A leucine on a β-strand of Drosophilinae acylphosphatase offers a binder two things at once: a backbone to pair with and a nonpolar side chain to rest against. The nanobody reviewed here lays its CDR3 along that strand, while its CDR2 reaches between the sheet and a neighbouring helix.

Target sequence: MGIPDIRQLVTLDFEVYGHVQGLNLTKDTRDRCTKAGITGWVKNSKAGTIVGKMQGPKEEVEKMVTWLSSEGSPGCQIDRCELRNQGNLSRLDYKDFAIRF

Starting nanobody: QVQLVESGGGLVQAGGSLRLSCAASGSISIITSMGWYRQAPGKQRELVAAITPFDFTIYADSVKGRFTISRGNAKNTVYLQMNSLSVEDTAVYYCAAQASPVVILTRREKDYHYWGQGTQVTVSS

In silico complex, binder last:
């Protein structure tokens, strides 16, 4: 038996509603996720929302979800954050956190 | 239909602790997130804490580090452990639940579908 990582890795999909585009939210999400060891991606959606996937240590993902659901980047007005496809992981599926188009 | 019943409120001295319980009954398989709101006299009802089906937790800044939300296994019950209470915590505390297939993290009350009757918490100095 190998020595397990003491931090539980999780995955989720997110969608942030509100006045959230054009305010550096995707960039700030990437920067915060990268610093926290969270991998995945984020993009502006055609519906005017911010959507993406986060994978990483559960505590760090929880901090990001809290920030996305309440504060966001300066100037954002967050209405809500929807979460889908939450689960546990044994390893990350992504090498980094990227902005997609 | 889902019914939510709070218990555990009461009178407590400042610095003390209380544990609130909320039991859900009825069509409980449809419940996703549960949480606690409170309303102090003359103030708007505010989110205190919420817990998702995946055990993500959210706290109001004013209670972070002092209050802990948790989920019981057997009865679709949530608890709110409130430590280091102060007079500013005096309020009616309401249990709330979402019946959405999508987990919604929000401060908006309209995204919670079921509400309990409330339990009074009074903190004396």

All structures and binding changes described here are computational predictions, not experimental observations. Numbering runs sequentially along each chain, without an antibody scheme.

That leucine is target L83. At the start, binder V103 and L105 form backbone hydrogen bonds with target L83 and C81 respectively, and binder F56 sits among target L12, K58, V61, E62 and V65.

## Variant 1: T106Q

Against the starting design, T106Q is predicted to make a poorer binder. In CDR3, threonine hydrogen-bonds to the backbone of target D79 and rests against R80. Glutamine gives up both for target S70, and the pose shifts, with binder V102 replacing V103 as the backbone partner of target L83. The short threonine probably helps hold the loop in register.

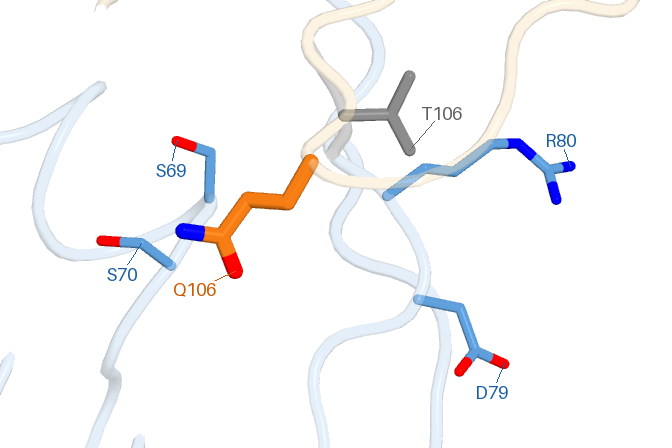
T106Q near target S69, S70, D79 and R80, with the old side chain gray, the new one orange and target residues blue. Dashes in these pictures mark polar contacts in a single prediction; the text follows the consensus of the predictions, so the two can differ.

## Variant 2: Q98I

The Q98I substitution boosts predicted affinity and is carried forward. Neither side chain at this CDR3 position keeps in contact with the target, and binder L105 loses its packing against target V65 and L83. The contacts do not explain the gain, though a β-branched residue might influence the loop's shape.

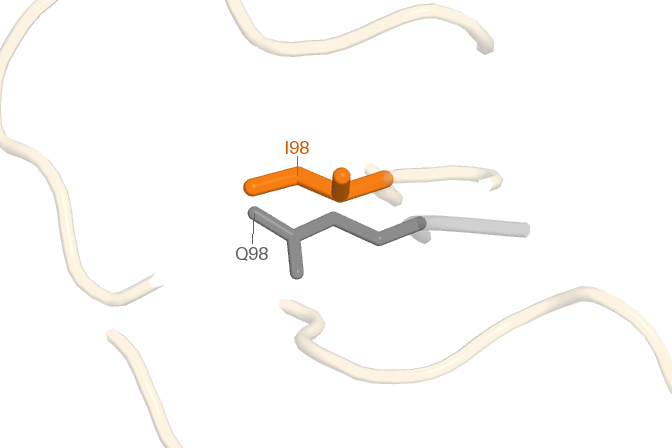
Q98I, with no target residue near enough to draw.

## Variant 3: F56Y

F56Y helps modelled binding and is kept. The CDR2 ring still meets target L12, V61, E62, V65 and L83 but leaves K58, while binder F54 loses target V10. Tyrosine may suit a nonpolar patch with a charged rim, although no hydrogen bond appears for its hydroxyl.

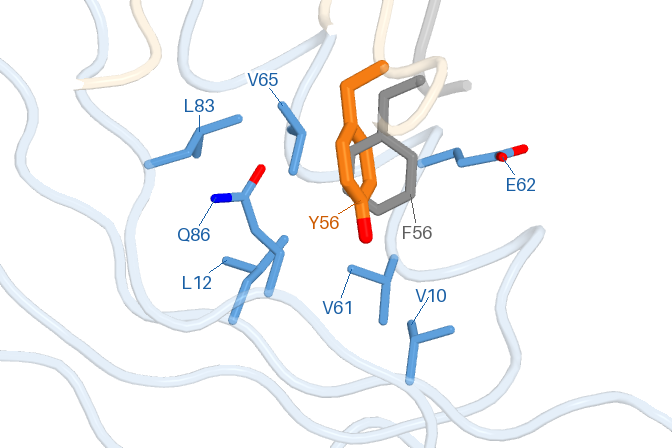
F56Y among target V10, L12, V61, E62, V65, L83 and Q86.

## Variant 4: L105V

For L105V, the model predicts impaired binding. Valine retains this CDR3 position's backbone bond to target C81 and its contact with S69, and adds V65 and L83. CDR2 gains contacts too, so the extra packing leaves the decline unexplained. Leucine stays.

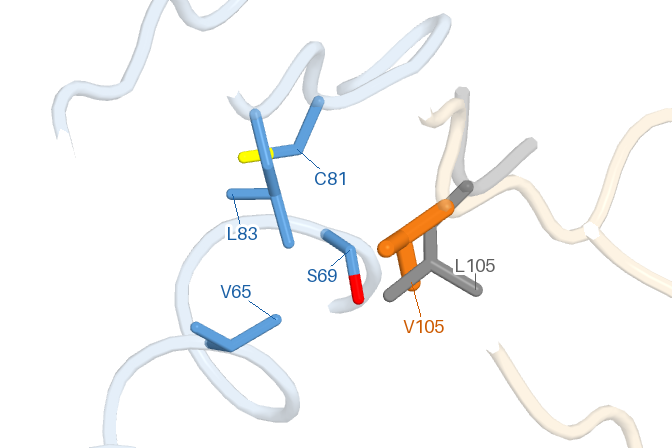
L105V beside target V65, S69, C81 and L83.

## Variant 5: F54L

With F54L, computed binding is comparable to that of the best design so far, and the substitution is not kept. Either CDR2 side chain leans on target Q86, suggesting that this contact needs no aromatic ring. A new hydrogen bond from binder R107 to target S70 brings no net gain.

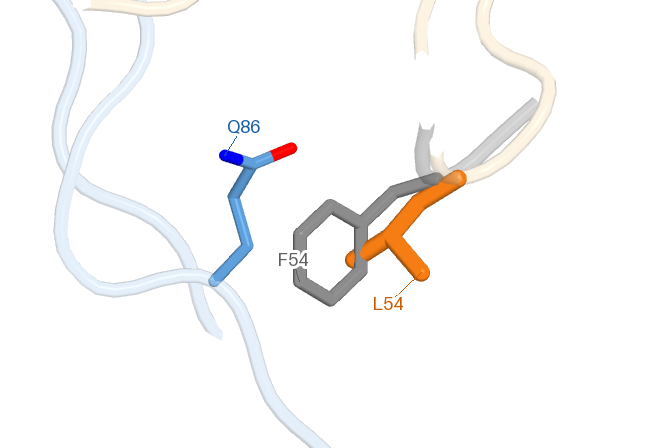
F54L next to target Q86.

## Variant 6: V103K

V103K gives a far worse predicted binder. Lysine preserves the CDR3 backbone bond to target L83 but loses valine's packing against it. The likely cost is trading a compact, strand-favoring nonpolar residue for a flexible, charged one. Binder R107 again gains a hydrogen bond to target S70, which does not compensate.

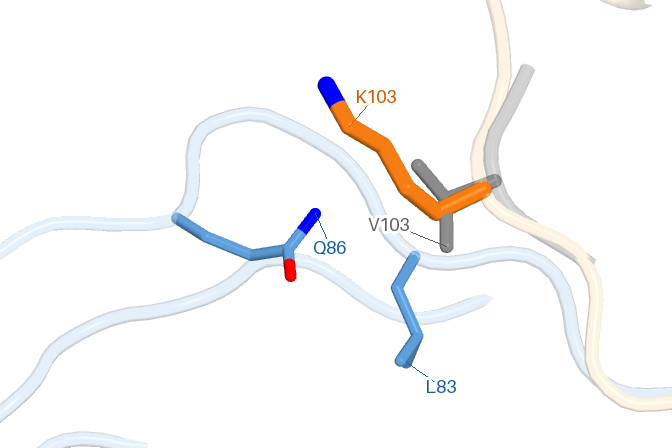
V103K alongside target L83 and Q86.

## Variant 7: D111F

Against the best design so far, D111F is predicted to make a better binder, and it is adopted. The CDR3 aspartate only grazes target R80, whereas phenylalanine lies against both D79 and R80. Binder I58 also gains target T66, and binder R108 no longer sits near the like charge of target R80. Broader packing and less charge repulsion may both contribute.

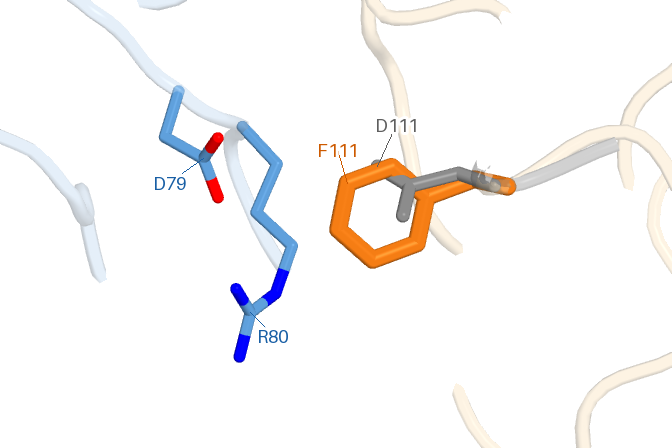
D111F beside target D79 and R80.

## Variant 8: R108G

R108G leaves predicted affinity about the same and is not carried forward. Arginine packs against target D79 and forms a salt bridge with it, while glycine hardly reaches it. This CDR3 charge pair apparently adds little, perhaps because water competes for both partners.

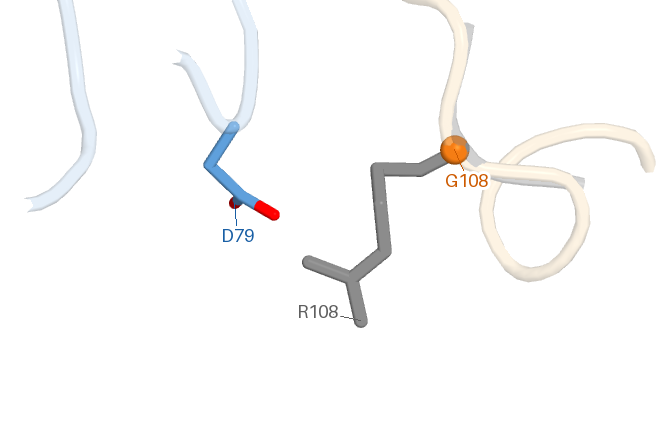
R108G near target D79.

## Variant 9: I58F

The I58F change hurts modelled binding. The larger CDR2 residue keeps target T66 and adds S70, and binder K110 gains a salt bridge to target D79. However, binder Y56 exchanges target V61, V65 and L83 for K58. Disturbing the tyrosine's nonpolar seat plausibly outweighs the additions.

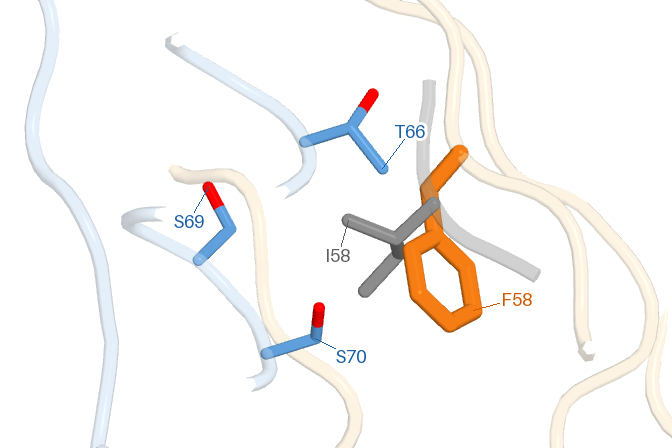
I58F beside target T66, S69 and S70.

## Variant 10: I28T

For I28T, the model predicts essentially unaltered binding, and isoleucine stays. Neither residue at this CDR1 position has a lasting target contact, which fits its tolerance of a smaller, more polar side chain.

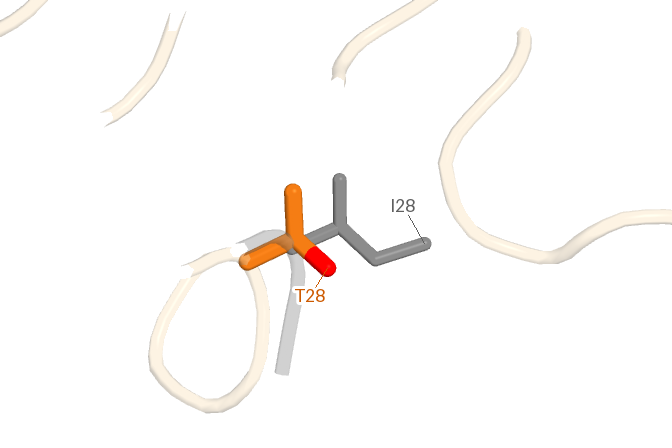
I28T, with no target residue within drawing range.

## Variant 11: L105H

With L105H, computed binding falls below that of the best design so far. Histidine keeps leucine's contact with target S69 and the backbone bond to C81, but binder Y56 loses target V61 and binder I58 loses target T66. A polar ring here may unsettle CDR2's fit against the helix.

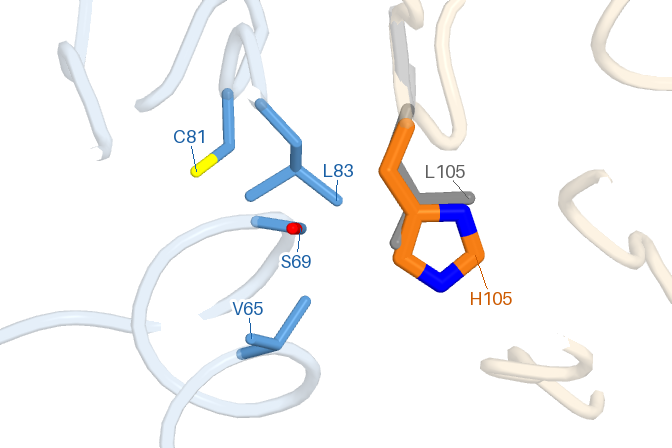
L105H near target V65, S69, C81 and L83.

## Variant 12: Y56F

Y56F yields a worse predicted binder. The restored phenylalanine trades target L83 for K58, and new hydrogen bonds from binder T57 to target E62 do not rescue it. This agrees with variant 3, although phenylalanine touched target L83 there, so that contact alone cannot explain the preference for tyrosine.

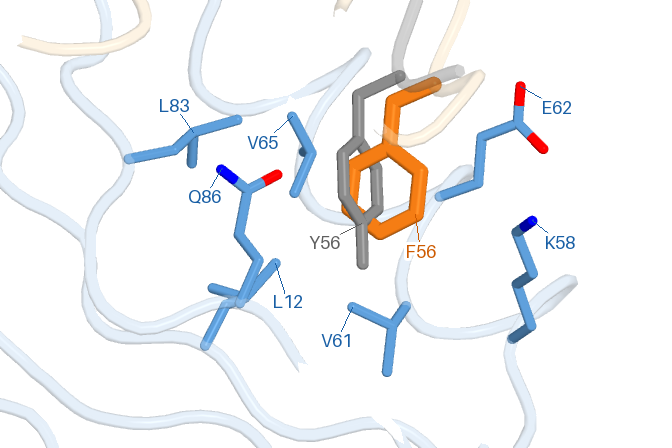
Y56F among target L12, K58, V61, E62, V65, L83 and Q86.

## Variant 13: Y56M

Against the best design so far, Y56M is expected to make a poorer binder. Methionine holds on to target E62 alone, losing L12, V61, V65 and L83. A flexible nonpolar chain seems unable to cover this patch as the broad tyrosine ring does.

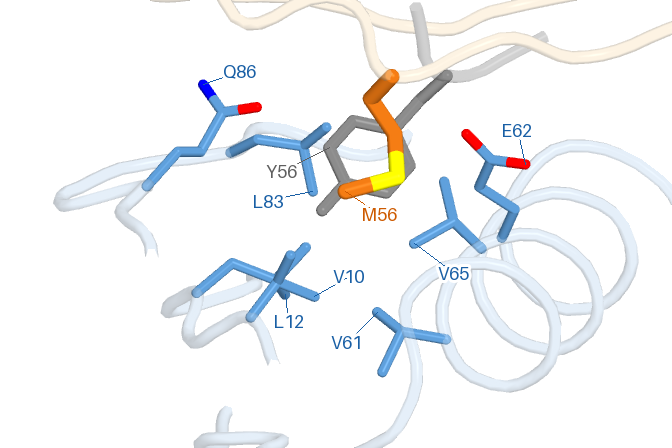
Y56M with target V10, L12, V61, E62, V65, L83 and Q86.

## Variant 14: L105Y

The L105Y substitution severely compromises predicted affinity. Tyrosine retains target S69 and C81, adds packing against V65 and T66, and hydrogen-bonds to T66, which binder I58 no longer touches. The bulky ring may compete with CDR2 for room on the helix. With valine and histidine also losing, leucine's particular size and shape seem to matter.

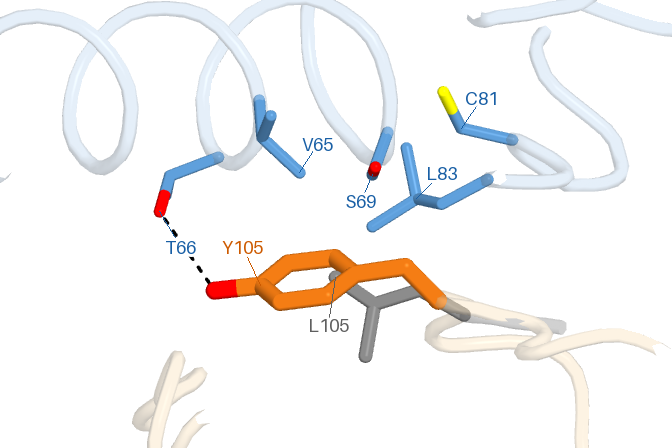
L105Y beside target V65, T66, S69, C81 and L83.

## Variant 15: F54Y

With F54Y, modelled binding roughly matches that of the best design so far, so phenylalanine remains. Tyrosine rests on target Q86 just as phenylalanine and leucine do, suggesting an undemanding contact with no use for the hydroxyl.

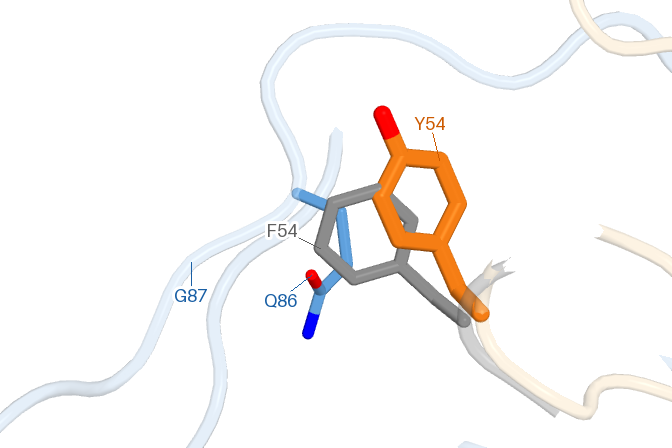
F54Y next to target Q86 and G87.

## Variant 16: S33A

S33A brings no appreciable change in predicted binding and is not kept. This CDR1 position makes no persistent target contact before or after, so the serine hydroxyl appears dispensable.

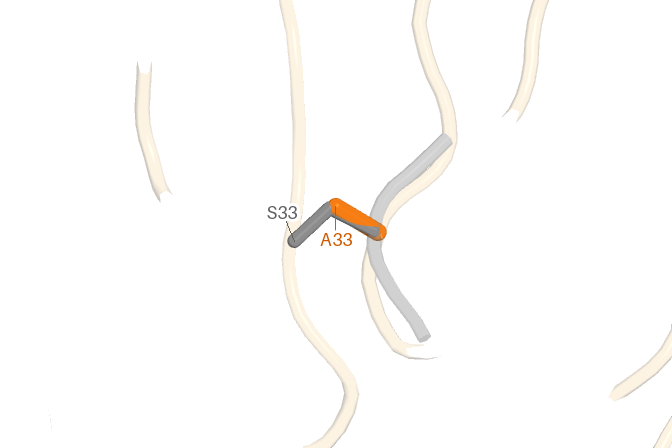
S33A, with no target residue close enough to show.

## Variant 17: D55N

D55N is predicted to leave binding about where it is, and aspartate stays. Both CDR2 residues merely brush target E62, probably too lightly for removal of the like charge to matter.

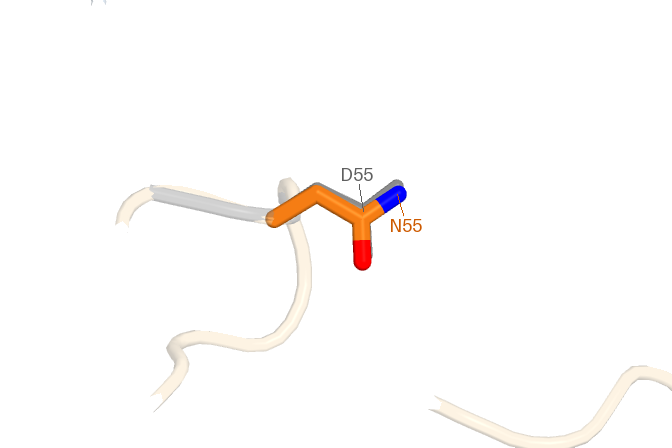
D55N, with no target residue near enough to include.

## The resulting design

The best design overall is variant 7, carrying F56Y/Q98I/D111F. It is predicted to bind far better than the start, and its interface is modelled with confidence.

Final nanobody: QVQLVESGGGLVQAGGSLRLSCAASGSISIITSMGWYRQAPGKQRELVAAITPFDYTIYADSVKGRFTISRGNAKNTVYLQMNSLSVEDTAVYYCAAIASPVVILTRREKFYHYWGQGTQVTVSS

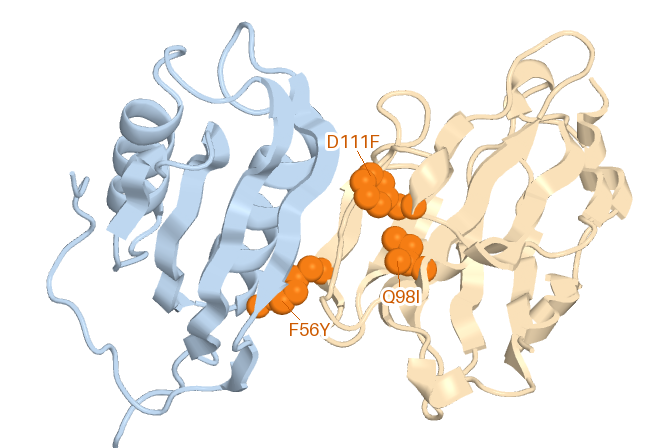
The final complex, with the target pale blue, the binder pale orange and the F56Y/Q98I/D111F side chains as orange spheres.

## What this target wants

The predictions favor a CDR3 paired through its backbone with target C81 and L83. Along it, they prefer a compact nonpolar valine at binder position 103, leucine at 105, and a short hydrogen-bonding threonine at 106. Phenylalanine at 111 covers target D79 and R80, while isoleucine at 98 appears to help indirectly. In CDR2, they favor tyrosine at 56 between the target's helix and sheet, with isoleucine at 58 against target T66. Binder positions 28, 33, 54, 55 and 108 tolerate the substitutions tried.

The predictions argue against lysine at binder position 103, valine or a ring at 105, glutamine at 106, phenylalanine or methionine at 56, and phenylalanine at 58. Added contacts alone are a poor guide here, since several variants gain them and are still predicted to bind less well.